Student: What is the target?

Tutor: A BrnT family toxin from Sphingobium fuliginis, possibly just one domain of it. The site combines strands, neighbouring loops and a helix near the C-terminus.

Student: Here is the target: MEVESDPAKDATNIAKHGVSLQAAERFDWDTALVVEDDRFDYGEMRFYAVGYIGDRLHTLIYADGSHEDAVRAISLWPSTRAEVKRYEA

And the starting binder, a nanobody: QVQLQESGGGLVQAGGSLRLSCTYSGQSISRYEMGWFRQAPGKERETVATIGPFFDTTQYADAVKGRFTISRDNAKDTVYLEMNSLKPEDTAVYYCASMRYTGTSLIIENWGQGTQVTVSS

Predicted starting complex, target first:
């Protein structure tokens, strides 16, 4: 899975969460929890995922990328305790 | 081994109701997208309803909207399909499935064995 990102969004994500969006290239899709994110009208389909990067769970917001085998990373952060608990349930 | 088992099918008169259940043995359903599918004789298997993990977001085929309700009980590892106002056109084998996303693509992980629903006039 190729990961695309906007450099301005990546800079914001690092400033806010201490994690580069490029880390999503190591996201483990095979064991991830993924849902469609319909909380707002974003003008596109967005997805909410909880999955491993290395040995730590991360939460990724993403959308369709520019081609079939790509996703566009929007936000990425180390999962909260509540998100970890839901993943582990 | 991971297994999905459906139950609750049977014969019912048009206008009647049935509740299907699907239990996932050996694994939690909590991280999976779950769905009900159906296949009438001589036709391709089609999606009936899906329910997402976490937010329990539901989607329905147009033909069943307003009549069918999908729900999940993660504590029992069970997904349900409540079918109301049944029509002869709803006659099919109904299958439960577990699914997951890879990127933005939804992939079937496991199928159940199926349960027959027959709606008579």
């Amino acid at each position: 899975m190729e990961v695309e990102s906007d450099p301005a969004k990546d800079a914001t994500n690092i400033a806010k969460h201490g994690v580069s969006l490029q880390a999503a290239e190591r996201f483990d899709w095979d064991t991830a929890l993924v849902v469609e994110d319909d909380r707002f009208d974003y003008g596109e389909m967005r997805f909410y995922a909880v999955g491993y990067i290395g040995d730590r769970l991360h939460t990724l917001i993403y959308a369709d990328g520019s081609h079939e085998d790509a996703v566009r990373a929007i936000s990425l952060w180390p999962s909260t305790r509540a998100e970890v608990k839901r993943y582990e349930a | 081994q991971v297994q999905l088992q459906e139950s609750g099918g049977g014969l019912v008169q048009a206008g009647g109701s049935l509740r299907l259940s699907c239990t996932y043995s050996g694994q939690s359903i909590s991280r999976y997208e779950m769905g009900w599918f159906r296949q009438a004789p001589g036709k391709e298997r089609e999606t009936v309803a899906t329910i997402g993990p976490f937010f329990d977001t539901t989607q329905y085929a147009d033909a069943v909207k307003g009549r069918f309700t999908i729900s999940r009980d993660n504590a029992k590892d069970t997904v349900y399909l409540e079918m109301n106002s049944l029509k002869p056109e709803d006659t099919a084998v109904y299958y439960c499935a577990s699914m997951r996303y890879t990127g933005t693509s939804l992939i079937i992980e496991n199928w159940g064995q199926g349960t027959q629903v027959t709606v008579s006039s």

Tutor: Numbering runs sequentially along each chain, without an antibody scheme. All structures and outcomes here are a model's predictions, plausible but untested. Each step substitutes binder residues in the template, meaning the best design so far.

Student: First come Arg100 to Ser and Tyr101 to Lys, in CDR3. Arg100 forms a salt bridge with the target's Asp30, while Tyr101 lies against its Val34, Glu36 and Phe47 and hydrogen-bonds to Glu36. What happens to binding?

Tutor: It likely goes down, and the model finds no reliable placement. Losing both a charge pair and an aromatic ring could explain that.

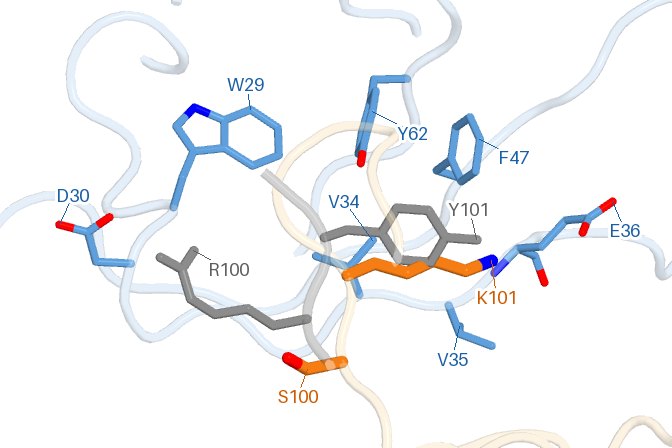
Arg100 to Ser and Tyr101 to Lys near the target's Asp30, Val34 and Phe47, with old side chains gray, new ones orange and target residues blue. In every panel, a dashed line is a polar contact in that particular model; the text goes by what most predictions agree on, which may be fewer bonds.

Student: Next, Tyr101 to Asp with Gly103 to Asp. Tyr101 has those same contacts, and Gly103's backbone hydrogen-bonds to the target's Tyr62. Should I worry?

Tutor: Yes, binding is predicted to worsen, with no dependable pose. Added carboxylates plausibly suit neither the hydrophobic patch nor the acidic residues around it.

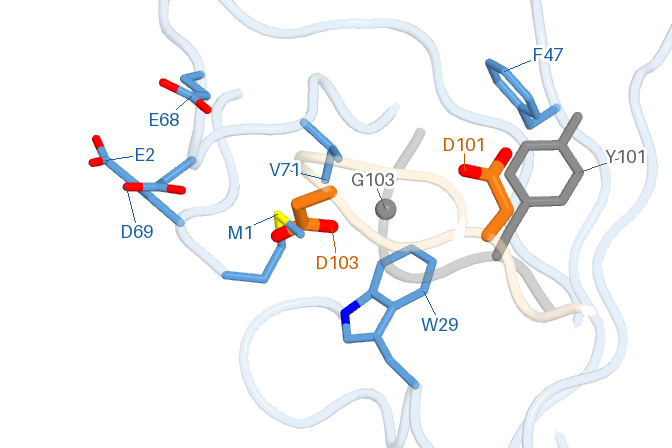
Tyr101 to Asp and Gly103 to Asp, overlaid on the template's pose, near the target's Phe47, Glu68 and Asp69.

Student: Thr102 only grazes the target's Met1 and Trp29. Would Thr102 to Tyr bind better or worse?

Tutor: Better, by prediction, so it becomes the template. Tyr102 rests against both residues and hydrogen-bonds to Met1's backbone. The longer side chain apparently covers surface that threonine hardly reaches.

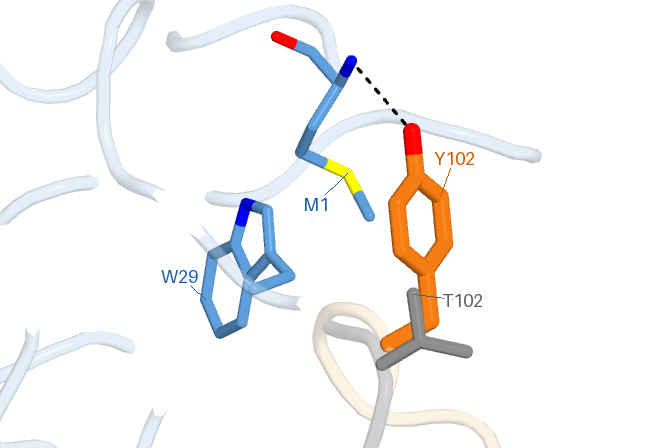
Thr102 to Tyr beside the target's Met1 and Trp29.

Student: Now Arg31 to Pro, in CDR1, with Arg100 to Lys. Arg31 leans on the target's Leu33 and Tyr87, hydrogen-bonding to the latter, and Arg100 pairs with its Asp30. Is this a worse binder?

Tutor: Yes, it is expected to bind worse. Pro31 just brushes Leu33, Lys100 trades the salt bridge for a hydrogen bond to Asp30's backbone, and the binder's Tyr102 loses its packing. Either substitution could be responsible.

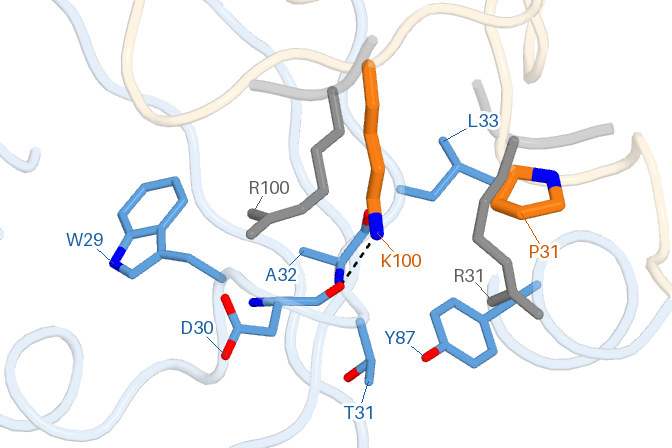
Arg31 to Pro and Arg100 to Lys near the target's Asp30, Leu33 and Tyr87.

Student: How does Phe54 to Ser with Tyr101 to Trp look? Phe54, in CDR2, touches the target's Leu33, Val35 and Arg86. Tyr101 meets its Val34 and Phe47 and hydrogen-bonds to Glu36.

Tutor: Poor; predicted binding deteriorates and the placement becomes uncertain. Tryptophan may be too bulky or serine too polar, but this pair cannot tell us which.

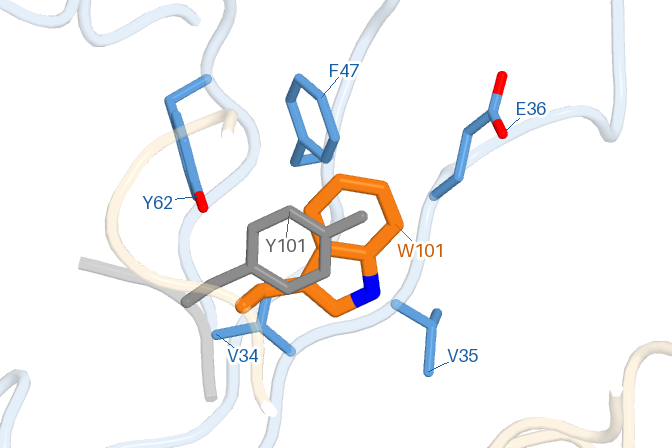
Tyr101 to Trp near the target's Val34, Glu36 and Phe47.

Student: What is the expected outcome of Phe54 to Ala alone, given that ring's contacts with the target's Leu33, Val35 and Arg86?

Tutor: Probably improved binding, and it is carried forward. Ala54 keeps only Arg86, but the binder's Phe55 now reaches the target's Tyr48 and Arg86, and its Gln59 hydrogen-bonds to the target's Glu36. The loop may seat differently, benefiting its other residues.

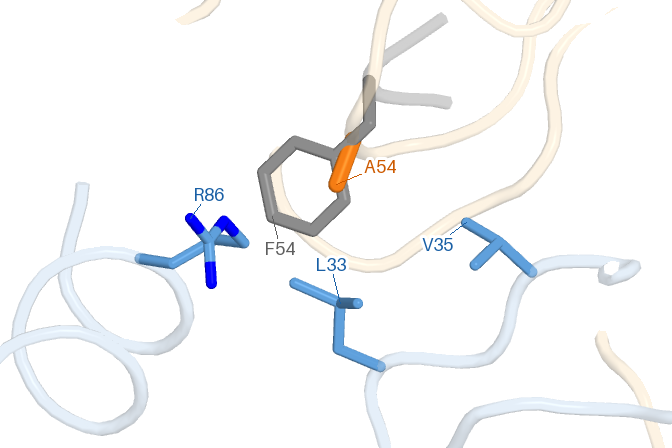
Phe54 to Ala beside the target's Leu33, Val35 and Arg86.

Student: Take Arg31 to Ala with Phe55 to Glu. Arg31 hydrogen-bonds to the backbone of the target's Thr31 and lies along Leu33 and Tyr87. Phe55 covers its Val35, Tyr48 and Arg86. What happens?

Tutor: Binding likely falls sharply, and no convincing pose emerges. Both substitutions remove packing, and glutamate puts a charge on largely hydrophobic surface, so either might hurt.

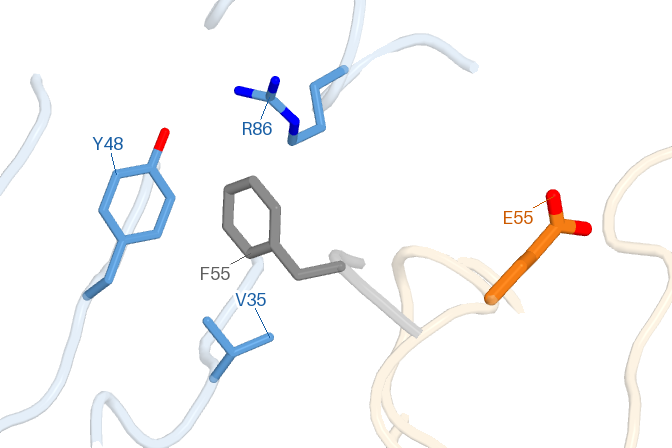
Phe55 to Glu, overlaid on the template's pose, near the target's Val35, Tyr48 and Arg86.

Student: And Arg31 to Ala by itself, where the arginine meets the target's Thr31, Leu33 and Tyr87? Is that cause for concern?

Tutor: Yes, binding is predicted to worsen greatly, again without a trustworthy pose. Arginine's long chain and hydrogen-bonding tip seem to help position the binder. This loss alone could account for the previous step, leaving the effect of Glu55 unknown.

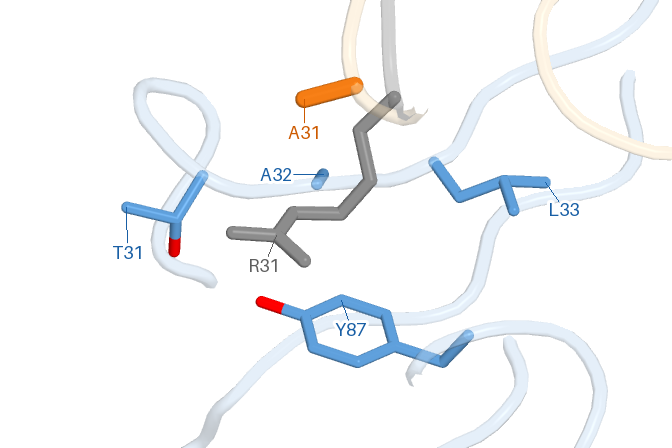
Arg31 to Ala, overlaid on the template's pose, near the target's Thr31, Leu33 and Tyr87.

Student: Suppose I'm considering Arg100 to Lys with Tyr101 to Gly. The old residues pair with the target's Asp30 and cover its Val34 and Phe47, respectively. Better or worse?

Tutor: Far worse in the prediction, with no settled binding position. Lysine keeps the charge, but glycine presumably leaves the hydrophobic patch bare and loosens the loop. Their shares cannot be separated.

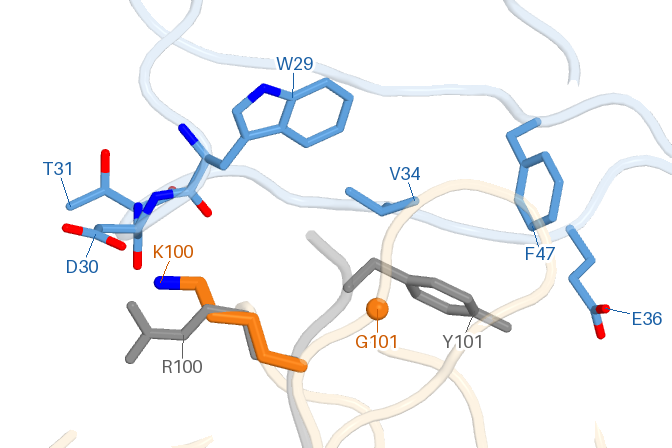
Arg100 to Lys and Tyr101 to Gly, overlaid on the template's pose, near the target's Asp30, Val34 and Phe47.

Student: Ala54 touches the target's Arg86. Does Ala54 to Tyr make a worse binder?

Tutor: No, it is predicted to bind about the same, so alanine stays. Tyr54 contacts the target's Leu33 and Val35 and hydrogen-bonds to Arg86's backbone, but the binder's Phe55 leaves Tyr48 and Arg86, and its Glu33 nears the target's like-charged Glu36. Gains and losses may cancel. Evidently size alone does not explain alanine's advantage over phenylalanine.

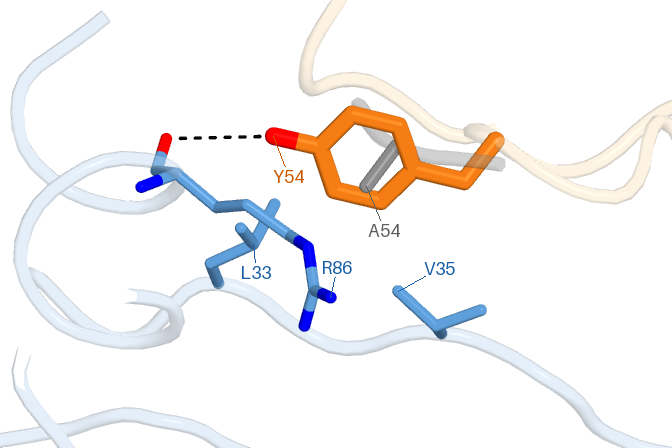
Ala54 to Tyr beside the target's Leu33, Val35 and Arg86.

Student: How about Tyr101 to Gln with Tyr102 to Phe? Tyr101 sits on the target's Val34 and Phe47, and Tyr102 on its Met1 and Trp29, with a hydrogen bond to Met1's backbone.

Tutor: Very poor; modelled binding deteriorates steeply and the pose is unreliable. Position 101 loses its ring and 102 its hydroxyl, and either could matter.

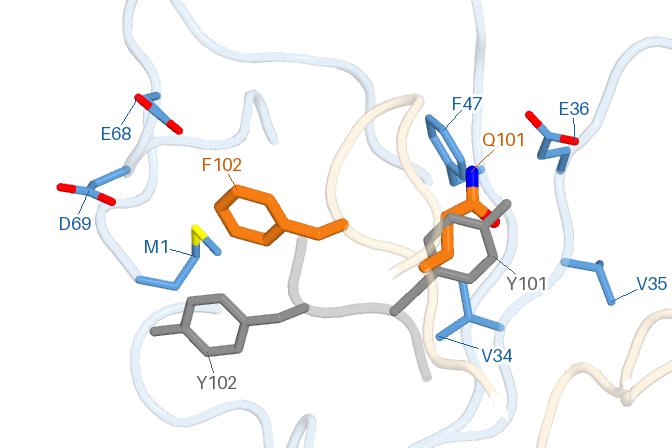
Tyr101 to Gln and Tyr102 to Phe, overlaid on the template's pose, near the target's Met1, Val34 and Phe47.

Student: Pro53 nestles against the target's Leu33 and Val35. What should I expect from Pro53 to Phe?

Tutor: Probably diminished binding. Phe53 keeps those contacts and adds Val34, but the binder's Arg31 loses the target's Thr31 and Tyr87, and its Ala54 loses Arg86. The bulky ring seems to shift the binder at its neighbours' expense.

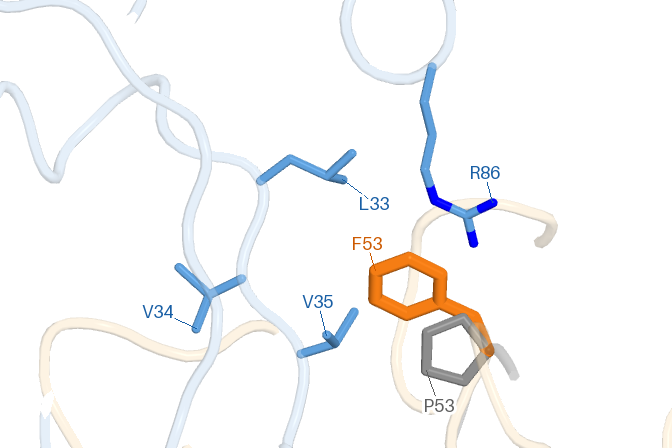
Pro53 to Phe, with the old binder overlaid on the new pose, near the target's Leu33, Val34 and Val35.

Student: What happens with Tyr101 to Phe, where tyrosine covers the target's Val34 and Phe47?

Tutor: Binding likely stays put, and the template keeps tyrosine. Phe101 holds both contacts and also touches Glu36. That suggests the hydroxyl is dispensable here and the ring does the work.

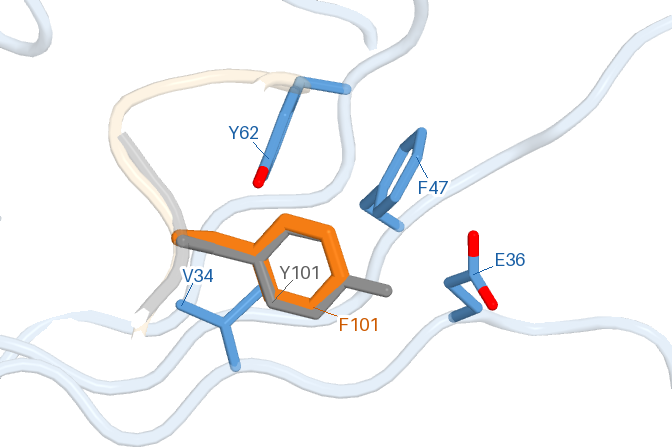
Tyr101 to Phe among the target's Val34, Glu36 and Phe47.

Student: Should I be wary of Pro53 to Ala with Tyr102 to Ser? Pro53 meets the target's Leu33 and Val35, and Tyr102 its Met1 and Trp29.

Tutor: Yes, predicted binding is much weaker. Ala53 scarcely reaches Val35, Ser102 makes no lasting contact, and the binder's Ala54 and Phe55 both lose the target's Arg86. Shrinking both side chains probably uncovers too much hydrophobic surface.

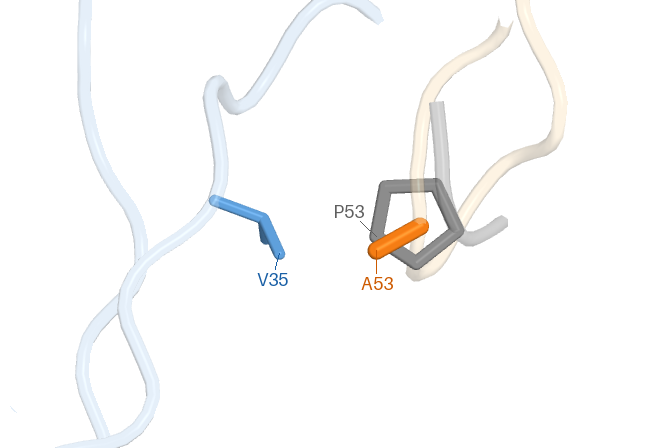
Pro53 to Ala, with the old binder overlaid on the new pose, beside the target's Val35.

Student: Neither Gly52 nor Ser105 consistently touches the target. Would Gly52 to Ala with Ser105 to Arg be better or worse?

Tutor: Better; computed binding improves, and both enter the template. Ala52's methyl meets the target's Val35, and Arg105 forms a salt bridge with its Asp69. Filling a small gap and complementing an acidic loop could each help, though neither is tested alone.

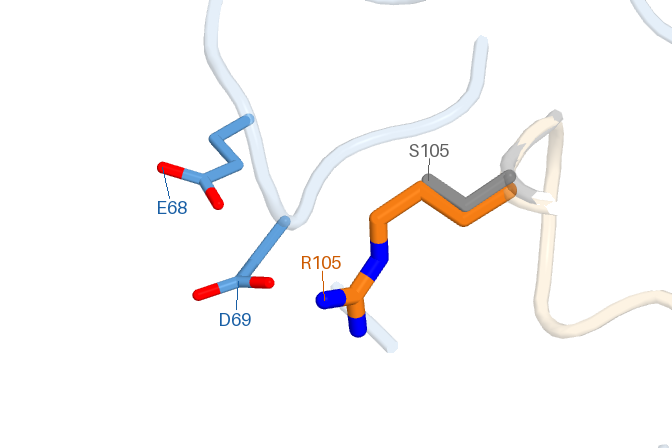
Ser105 to Arg near the target's Glu68 and Asp69.

Student: Gly103 hydrogen-bonds through its backbone to the target's Tyr62. Is the binder worse after Gly103 to Ile?

Tutor: Yes, it is expected to bind worse. Ile103 keeps that bond and reaches the target's Met1 and Trp29, but the binder's Tyr102 loses its packing against Met1, and its Ala52 leaves the target's Val35. Isoleucine may compete with Tyr102 for space, or strain a turn that suits glycine.

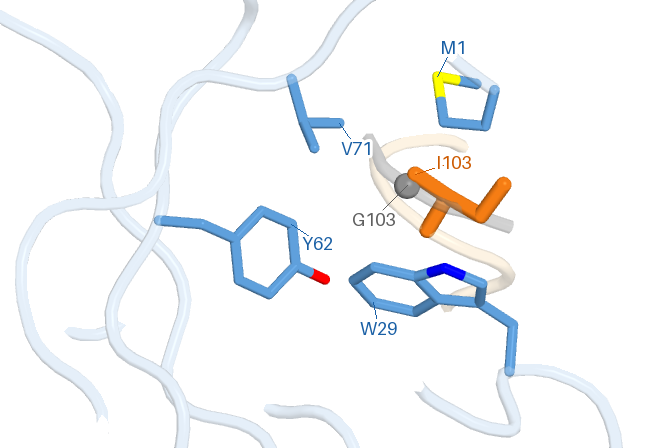
Gly103 to Ile among the target's Met1, Trp29 and Tyr62.

Student: How does Pro53 to Leu with Tyr102 to Arg look? The old residues rest on the target's Leu33 and Val35, and on its Met1 and Trp29, respectively.

Tutor: Poor, with a large predicted drop. Leu53 retains only Val35, which the binder's Ala52 and Phe55 both lose. Arg102 forms a salt bridge with the target's Asp30 instead. That charge pair apparently cannot offset the packing lost across both loops.

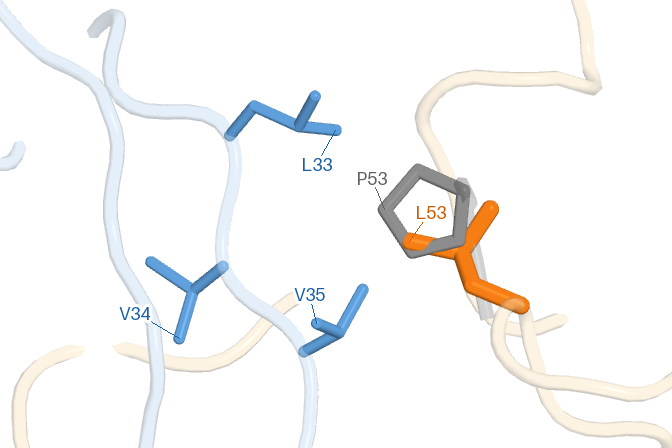
Pro53 to Leu near the target's Leu33, Val34 and Val35.

Student: What is expected from Ser30 to Arg with Ile108 to Tyr? Ser30 skims the target's Leu33 and Ala89, and Ile108 has no regular contact.

Tutor: Probably improved binding, so both are kept. Arg30 lies along the target's Glu88 and Ala89, where positive charge may suit the acidic surroundings. Tyr108 still makes no stable contact, so the contacts cannot explain any contribution from it, and credit remains unassigned.

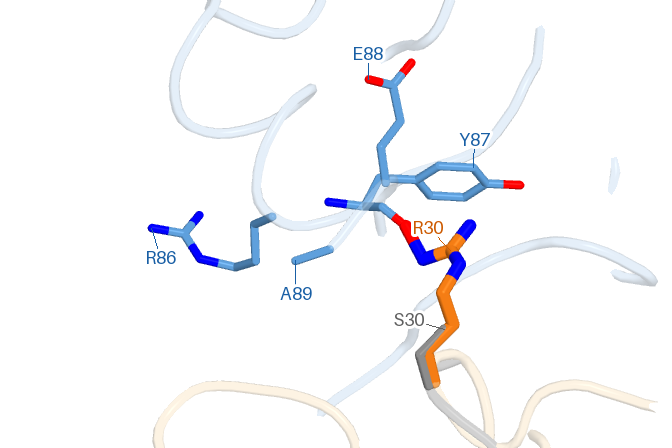
Ser30 to Arg beside the target's Tyr87, Glu88 and Ala89.

Student: Which design is best overall?

Tutor: That one, with a confidently modelled interface and far better predicted binding than the start. It carries Ser30 to Arg, Gly52 to Ala, Phe54 to Ala, Thr102 to Tyr, Ser105 to Arg and Ile108 to Tyr.

Its sequence is: QVQLQESGGGLVQAGGSLRLSCTYSGQSIRRYEMGWFRQAPGKERETVATIAPAFDTTQYADAVKGRFTISRDNAKDTVYLEMNSLKPEDTAVYYCASMRYYGTRLIYENWGQGTQVTVSS

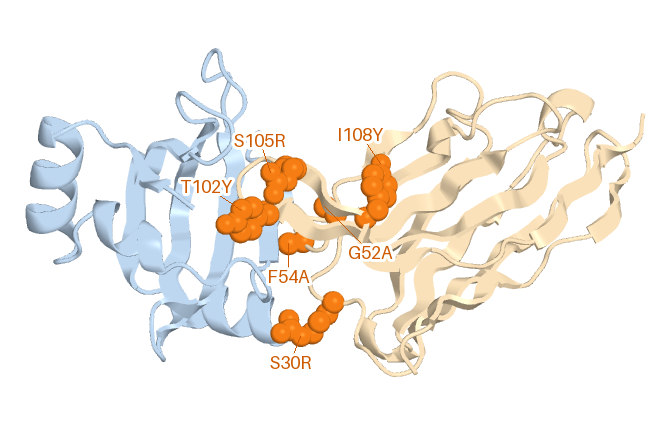
The whole final complex, with the target pale blue, the binder pale orange and side chains differing from the start as orange spheres.

Student: So what does this target want from a binder?

Tutor: The predictions favor well-fitted hydrophobic contacts bordered by positive charge. In CDR3, that means tyrosine or phenylalanine at 101 over the target's Val34 and Phe47, and tyrosine at 102 against its Met1 and Trp29. Glycine is preferred at 103, beside Thr104, which hydrogen-bonds to the target's Asp64. Arginines at 100 and 105 meet the target's Asp30 and its acidic loop, at Glu68 in the final model.

In CDR2, they favor compact Ala52 and Pro53 against the target's Val35, with Phe55 reaching its Tyr48 and Arg86, and Gln59 bonding to its Glu36. Position 54 accepts alanine or tyrosine. In CDR1, the best design has Arg30 by the target's C-terminus and keeps Arg31, which is costly to replace with alanine, although the final model shows no steady contact for it.

The predictions discourage bulk at 53 or 103, where new contacts displace existing ones. Variants lacking the ring at 101 or tyrosine at 102, once gained, also fare badly, though always alongside another substitution.